Biochemist: A glycine lies in a strand of this site, its backbone paired with a nanobody's CDR3 loop. The target is a ferrous iron transporter FeoA-like domain-containing protein from Verrucomicrobiota.

Target: MSKDSTTTASMTLADVAPMKKARIRALQDDFAPYERQRLIDLGAVPGTEVQVRGAAAFGGLRAYGLRGAIIGLRQQQAQRILVEEVA

Starting nanobody: QVQLVESGGGVVQTGDSLMLSCTVSGHTSSINFMGWFRQTPRKQREFVAAILRSDGFTIYGNSVKGRFTVSRDNAKNMVYLRMNSLKPEDTAVYFCAVDTDDLTISSRPDSYDYWGQGTQVTVSS

Backbone model:
């Protein structure tokens, strides 16, 4: 496969294991405009480091730490946030 | 317009438990999530805990996780903070806060639209 980036290029925040960190690359284009803007306002922007803070899965919500704050994101939101792992 | 009144504060000893209550009134149908913050004379407001009104999902600050429990009673428009194993470091004014317009639960103070006047908790060493 000449596009190894296609097998790894779509890592999302939902793929990040508990207690691991990742860096936001982009919000996918399929966010509704209001939802996209709220995520940006909360600091979910390219370059921001994010850590999974909890593994609880009730209702599909997880707690994420970013910019010194904690926010809850549903799995479908986290699936649309592209990330790269922090070594 | 939403109004918040905290109660349950007081002076306790290290190791004690205390429960704070917050009564929420006004346009309560618009409330999305409810939380607790605390502030010391050193001016640093610290996130304590928050709970989503709809399904009860919770988040906690690192310094209180495992010791404090936030809960709510939607029928009474109340939010509670049970504080166990209290330490002198927990001494602060505790504020109840609510959000009416955010998409998701947050520890950021700027995510909360309405605030109570606060109730003092003092933990003696």
């Amino acid at each position: 496969m000449s596009k190894d980036s296609t097998t790894t290029a779509s890592m999302t925040l939902a793929d990040v294991a508990p207690m691991k960190k990742a860096r936001i690359r982009a919000l996918q284009d399929d966010f509704a405009p209001y939802e996209r803007q709220r995520l940006i306002d909360l600091g979910a922007v390219p370059g921001t480091e994010v850590q999974v803070r909890g593994a609880a899965a009730f209702g599909g919500l997880r707690a994420y730490g970013l910019r010194g704050a904690i926010i809850g994101l549903r799995q479908q939101q986290a699936q649309r946030i592209l990330v790269e792992e922090v070594a | 317009q939403v109004q918040l009144v905290e109660s349950g504060g007081g002076v306790v000893q290290t190791g004690d438990s205390l429960m704070l209550s917050c009564t929420v009134s006004g346009h309560t149908s618009s409330i999305n999530f409810m939380g607790w913050f605390r502030q010391t004379p050193r001016k640093q407001r610290e996130f304590v805990a928050a709970i989503l009104r709809s399904d009860g999902f919770t988040i906690y600050g690192n310094s209180v996780k495992g010791r404090f429990t936030v809960s709510r009673d939607n029928a009474k428009n109340m939010v509670y903070l049970r504080m166990n194993s209290l330490k002198p470091e927990d001494t602060a004014v505790y504020f109840c806060a609510v959000d009416t317009d955010d998409l998701t639960i947050s520890s950021r103070p700027d995510s909360y639209d309405y605030w109570g006047q606060g109730t003092q908790v003092t933990v003696s060493s």

Structural biologist: That is target Gly72, numbering each chain sequentially rather than by an antibody scheme. All structures and binding effects here are computed estimates, untested by experiment.

Biochemist: Binder Leu103 rests against Tyr34, Glu35 and Arg38 on a target helix. True or false: L103S would cost some binding.

Structural biologist: False; predicted binding is retained. Serine touches only Arg38, suggesting that leucine's other contacts add little here. With no gain, the starting design remains the current lead.

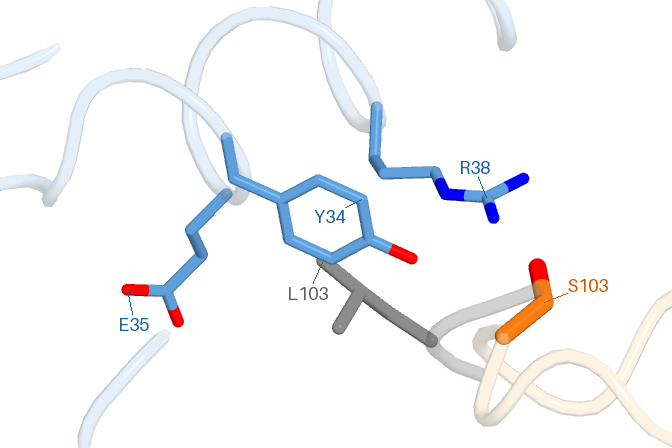
L103S, with the old side chain gray, the new one orange, and target Tyr34, Glu35 and Arg38 blue. In every panel, a dashed line is a polar contact in that particular model; the text goes by what most predictions agree on, which may be fewer bonds.

Biochemist: Binder Ser107 lies against target Ile70, hydrogen-bonding to its backbone through both main chain and hydroxyl. Does the S107I mutant lose affinity?

Structural biologist: Yes, predicted affinity falls sharply, and no reliable binding mode emerges. Isoleucine has no hydroxyl, and its branched bulk may also obstruct the backbone pairing.

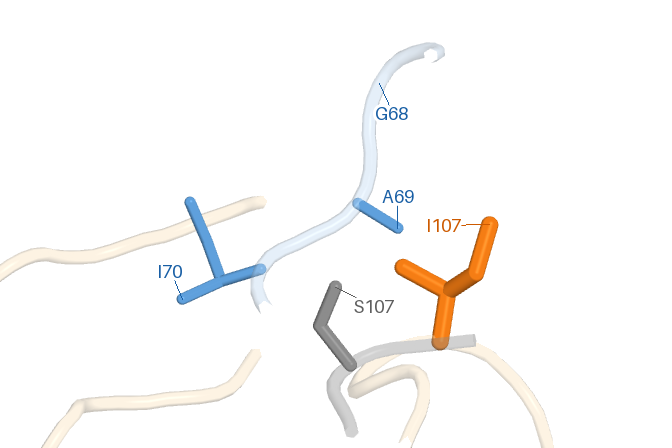
S107I beside target Gly68, Ala69 and Ile70.

Biochemist: Binder Arg108 touches target Ala69. In the model, does R108W tighten or loosen the complex?

Structural biologist: It loosens the modelled complex greatly, leaving the nanobody's placement uncertain. A rigid indole may not fit where a flexible, charged chain does.

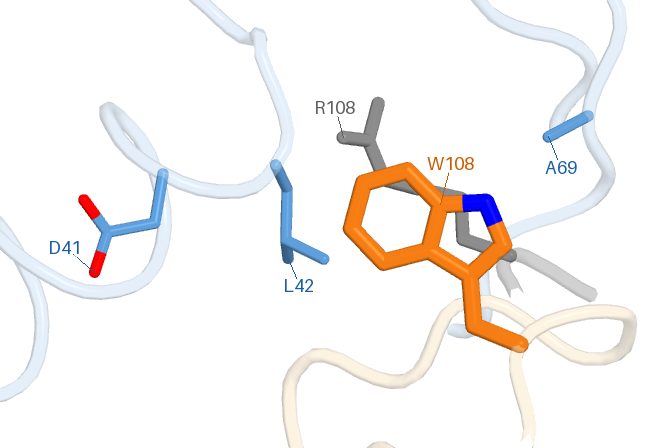
R108W near target Asp41, Leu42 and Ala69.

Biochemist: Binder Ile59 contacts target Ile70, binder Ser106 grazes target Leu42, Ile70 and Ile71, and binder Arg108 meets target Ala69. True or false: I59L, S106T and R108D together would cost binding.

Structural biologist: True, the predicted loss is large, with no dependable structure to inspect. Reversing the charge at 108 is a plausible cause, but the substitutions cannot be separated here.

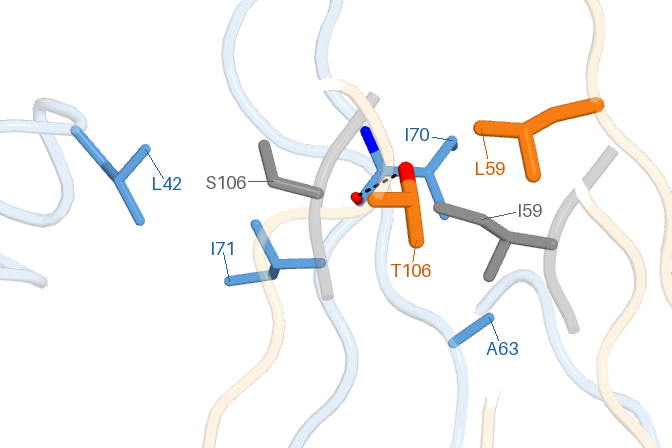
S106T and I59L with target Leu42, Ala63, Ile70 and Ile71.

Biochemist: Binder Thr104 sits on target Gly72 and hydrogen-bonds to its backbone. Does the T104F mutant lose affinity?

Structural biologist: No, it gains predicted affinity and becomes the current lead. The ring reaches target Arg38, Leu39, Leu42, Leu73 and Gln77, while binder Lys65 gains a hydrogen bond to the backbone of target Arg53. Filling a leucine-lined pocket between helix and strand probably outweighs the lost threonine bond.

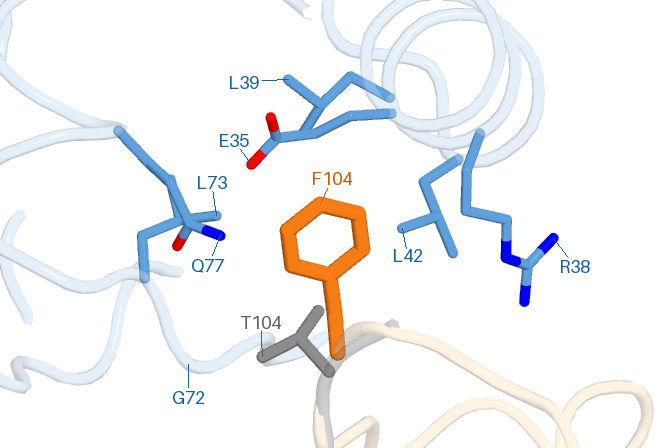
T104F among target Arg38, Leu39, Leu42, Gly72, Leu73 and Gln77.

Biochemist: With binder Phe104 in that pocket, does F104M tighten or loosen the modelled complex?

Structural biologist: It tightens it in the model, so Met104 is carried forward. Methionine keeps target Leu39, Leu42 and Leu73, though binder Asp55 loses its salt bridge to target Arg74 and binder Leu103 leaves target Glu35. A flexible chain may settle comfortably among the leucines, but the contacts alone do not explain the gain.

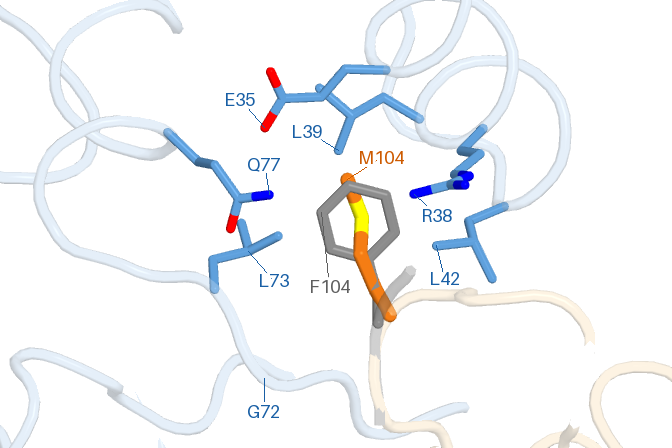
F104M among target Arg38, Leu39, Leu42, Leu73 and Gln77.

Biochemist: Binder Ile105 rests on target Gly72, and their backbones pair. True or false: I105L would weaken binding.

Structural biologist: True, and by a wide predicted margin. The backbone bond survives and binder Phe57 picks up target Ala56, but the packing against Gly72 disappears. Glycine has no side chain, so covering it may depend on isoleucine's branching close to the backbone.

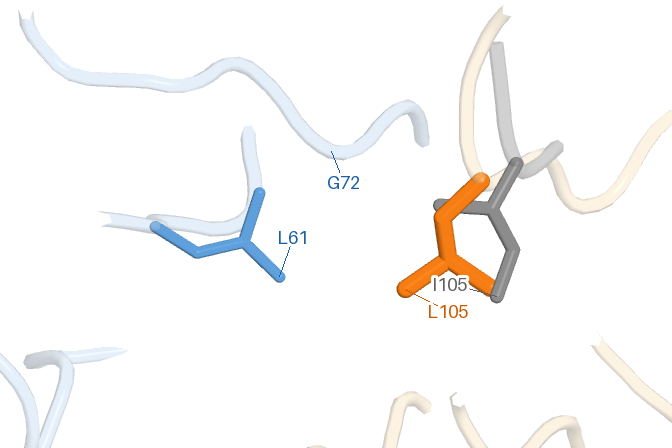
I105L beside target Leu61 and Gly72.

Biochemist: Binder Asp102, initially salt-bridged to target Arg38, now hydrogen-bonds to it through the binder's backbone. Does D102S lose affinity?

Structural biologist: Yes, predicted affinity drops. Serine hydrogen-bonds to Arg38, which gains contact with binder Met104 and loses it with binder Leu103. Removing a negative charge near arginine may be the cost in this setting.

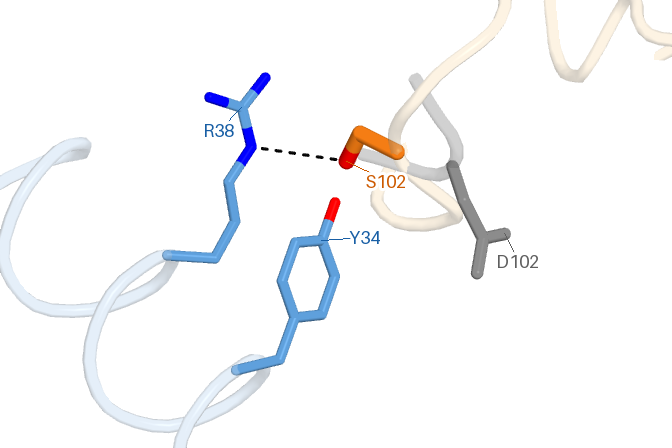
D102S with target Tyr34 and Arg38.

Biochemist: Binder Ile59, Ser106 and Ser107 gather around target Ile70, with Ser107 supplying the hydrogen bonds. Do I59L, S106A and S107M together tighten or loosen the complex?

Structural biologist: They loosen the modelled complex, and the nanobody sits differently. All three touch Ile70, binder Ala106 takes over the backbone pairing, and binder Met107 also reaches target Ala69. Losing the hydroxyl at 107 may contribute, though this mutant does not isolate it.

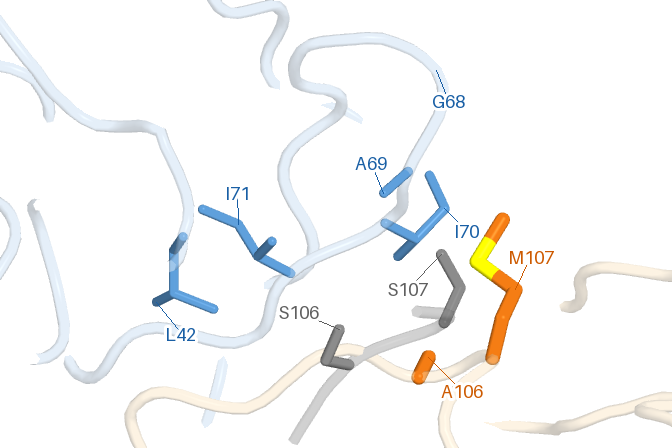
S107M and S106A near target Leu42, Ala69, Ile70 and Ile71.

Biochemist: In the current lead, binder Arg108 hydrogen-bonds to the backbones of target Asp41 and Leu42 and lies against Leu42 and Ala69. True or false: R108S would cost binding.

Structural biologist: True, predicted binding weakens. Serine only brushes target Arg38 and Leu42, and is probably too short to reach the carbonyls that arginine engages.

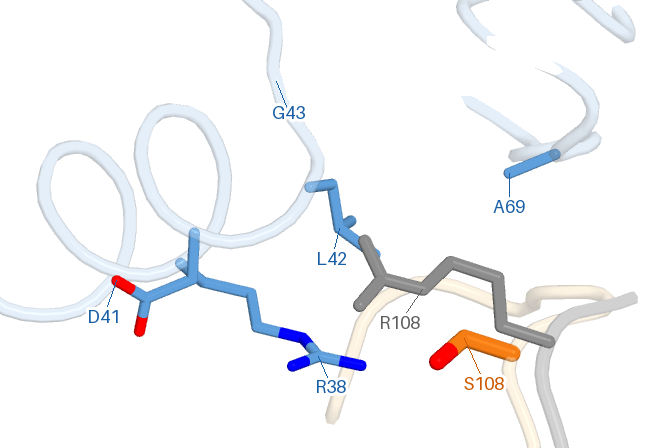
R108S with target Arg38, Asp41, Leu42 and Ala69.

Biochemist: Binder Asp55 skims target Phe58 and Leu61, while binder Asp102 and Leu103 contact target Arg38. Does a mutant combining D55N, D102S and L103P lose affinity?

Structural biologist: No, predicted affinity rises, and all three enter the current lead. Asn55 meets target Phe58, Pro103 covers target Tyr34, Glu35 and Arg38, and Ser102 makes only glancing contacts. Binder Leu52, Phe57 and Met104 gain target Leu61, Gly72 and Arg38, respectively. Proline may steady the loop, and neutral asparagine may suit an aromatic neighbour. Neither can be credited individually, although D102S alone is unfavourable.

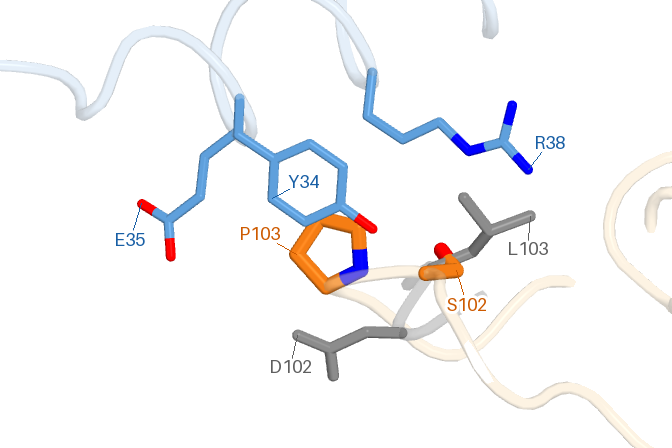
L103P and D102S beside target Tyr34, Glu35 and Arg38.

Biochemist: Binder Phe57 spans target Phe58, Leu61, Arg62, Ala63 and Gly72; binder Ile59 touches target Ile70; binder Ser102 grazes target Tyr34 and Arg38. Do F57Q, I59F and S102P tighten or loosen the complex?

Structural biologist: They loosen the modelled complex severely, and the nanobody shifts. Gln57 hydrogen-bonds to the backbone of target Leu61, Phe59 meets target Ala63, and Pro102 has no lasting contact. Binder Asp101 loses its bond to target Tyr34, and binder Ile105 its packing on target Gly72. Giving up the broad aromatic contact is probably part of the cost.

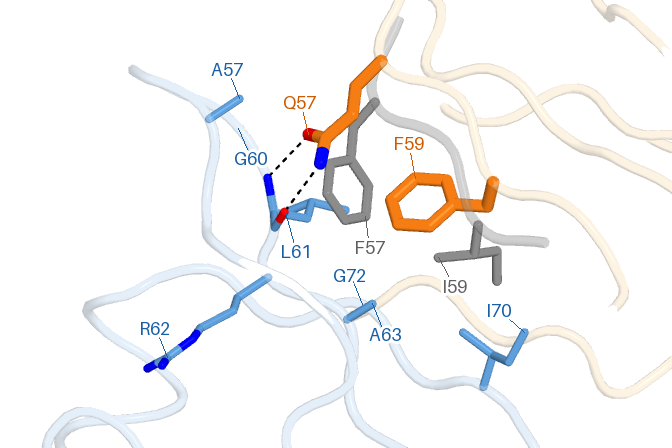
F57Q and I59F with target Leu61, Arg62, Ala63, Ile70 and Gly72.

Biochemist: Binder Ser107 still hydrogen-bonds to target Ile70. True or false: S107Q would cost binding.

Structural biologist: True, predicted binding falls steeply, and no arrangement is convincing. Polarity alone seems insufficient; the position probably needs serine's small size and short reach.

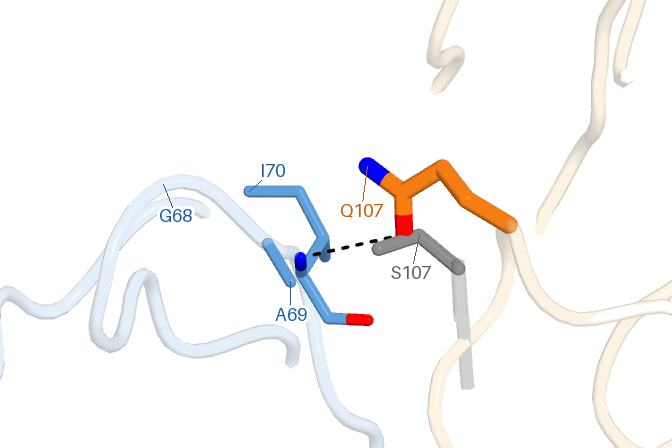
S107Q beside target Gly68, Ala69 and Ile70.

Biochemist: Binder Met104 now contacts target Arg38, Leu39, Leu42 and Leu73. Does M104F lose affinity?

Structural biologist: No, predicted affinity is preserved, and the current lead keeps methionine. Phenylalanine makes those contacts and adds target Ile71. The pocket apparently accepts either, with methionine's earlier advantage depending on the surrounding binder residues.

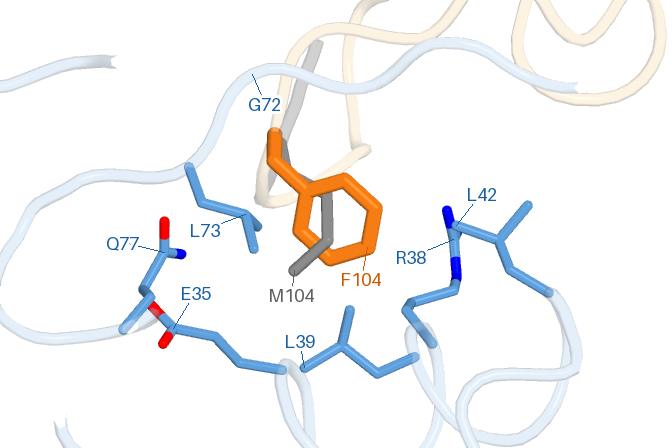
M104F among target Arg38, Leu39, Leu42 and Leu73.

Biochemist: Binder Ser106 lightly touches target Leu42, Ile70 and Ile71. Does S106T alone tighten or loosen the complex?

Structural biologist: Neither; modelled binding is about the same, so serine stays. Threonine adds a hydrogen bond to the backbone of target Ile70, perhaps merely replacing one to water.

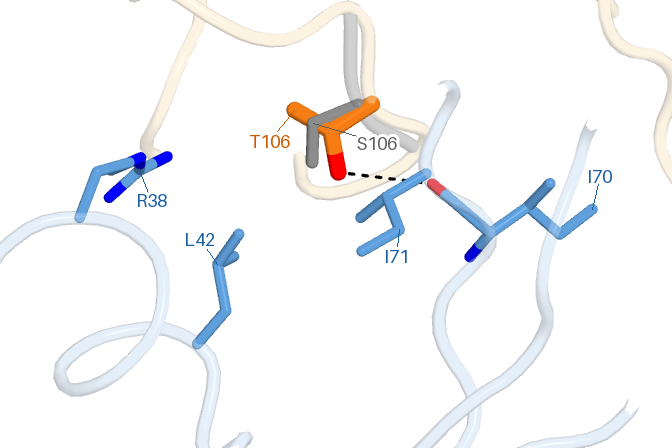
S106T near target Leu42, Ile70 and Ile71.

Biochemist: Binder Asn55 meets target Phe58, binder Pro103 lies on the target helix, and binder Ile105 pairs with target Gly72. True or false: N55F, P103W and I105Y together would cost binding.

Structural biologist: True, the predicted loss is large, and no trustworthy complex forms. Three aromatic rings may overcrowd the interface, though the blame cannot be apportioned.

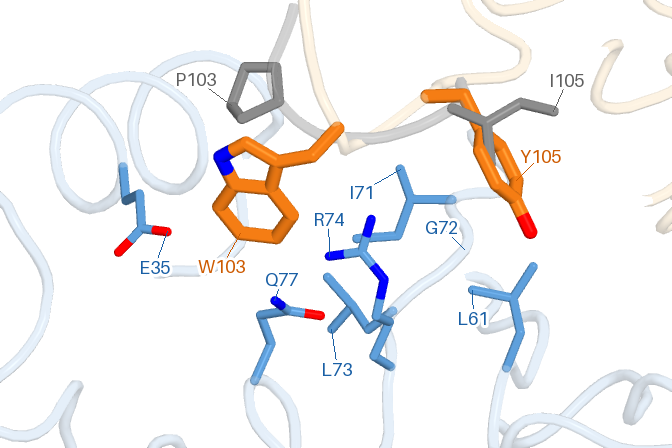
P103W and I105Y with target Glu35, Leu61, Gly72 and Arg74.

Biochemist: Binder Ser54 has no persistent target contact. Does the S54D mutant lose affinity?

Structural biologist: No, predicted affinity holds, and the current lead is unchanged. Aspartate finds no stable partner either, which probably explains the indifference.

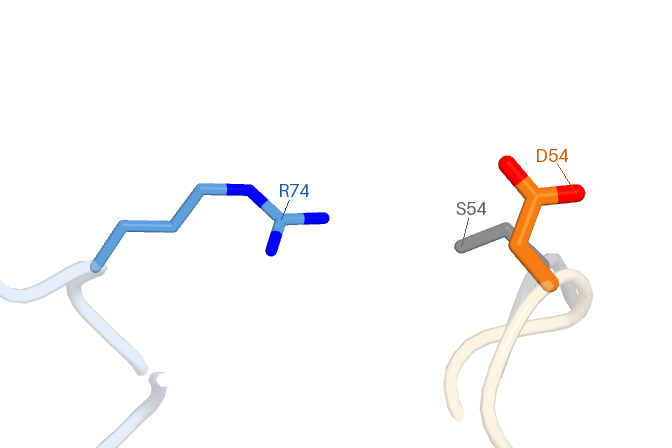
S54D with target Arg74.

Biochemist: Binder Phe57 still covers target Phe58, Leu61, Arg62, Ala63 and Gly72. Does F57Y tighten or loosen the complex?

Structural biologist: It loosens the modelled complex. Tyrosine hydrogen-bonds to the backbone of target Ala63 but no longer packs against Ala63 or Gly72, and binder Leu52 loses target Leu61. Accommodating the hydroxyl probably displaces the ring.

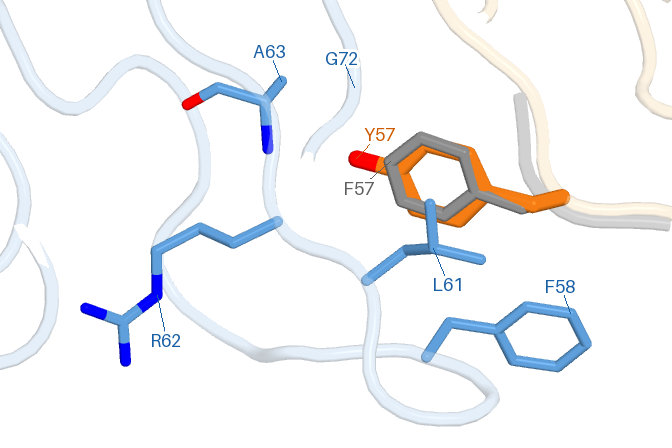
F57Y among target Phe58, Leu61, Arg62, Ala63 and Gly72.

Biochemist: Which design comes out best overall?

Structural biologist: The one carrying D55N, D102S, L103P and T104M, which is predicted to bind far better than the start and has a confidently modelled interface.

Final nanobody: QVQLVESGGGVVQTGDSLMLSCTVSGHTSSINFMGWFRQTPRKQREFVAAILRSNGFTIYGNSVKGRFTVSRDNAKNMVYLRMNSLKPEDTAVYFCAVDTDSPMISSRPDSYDYWGQGTQVTVSS

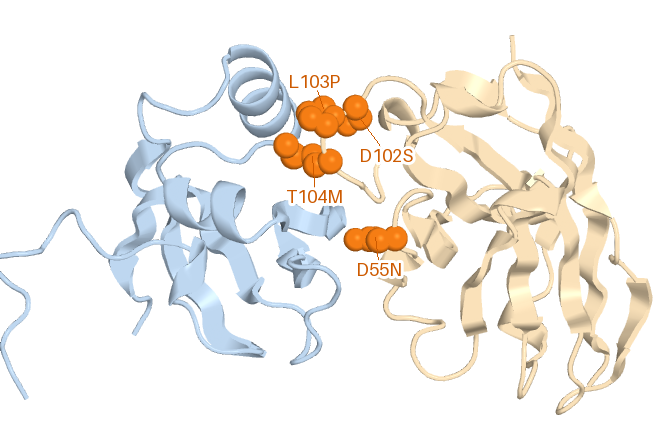
The whole final complex, with the target pale blue, the binder pale orange, and side chains that differ from the start as orange spheres.

Biochemist: So what does this target want from a binder?

Structural biologist: The predictions favour a CDR3 that pairs with the target strand, placing Ile105 on target Gly72 and a small Ser107 at target Ile70. They favour methionine or phenylalanine at 104, among target Leu39, Leu42 and Leu73, and a long arginine at 108, against target Leu42 and Ala69. In CDR2, they favour phenylalanine at 57, spread over the target surface around Leu61 and Ala63. Binder Asn55 and Pro103 are supported only as a set with Ser102, while positions 54 and 106 tolerate the modest substitutions tried singly.

They argue against enlarging binder Ser107, replacing Arg108 with something short or aromatic, and assuming that close relatives are interchangeable, whether leucine at 105 or tyrosine at 57. On this surface, an added hydrogen bond seems a poor trade for close hydrophobic packing.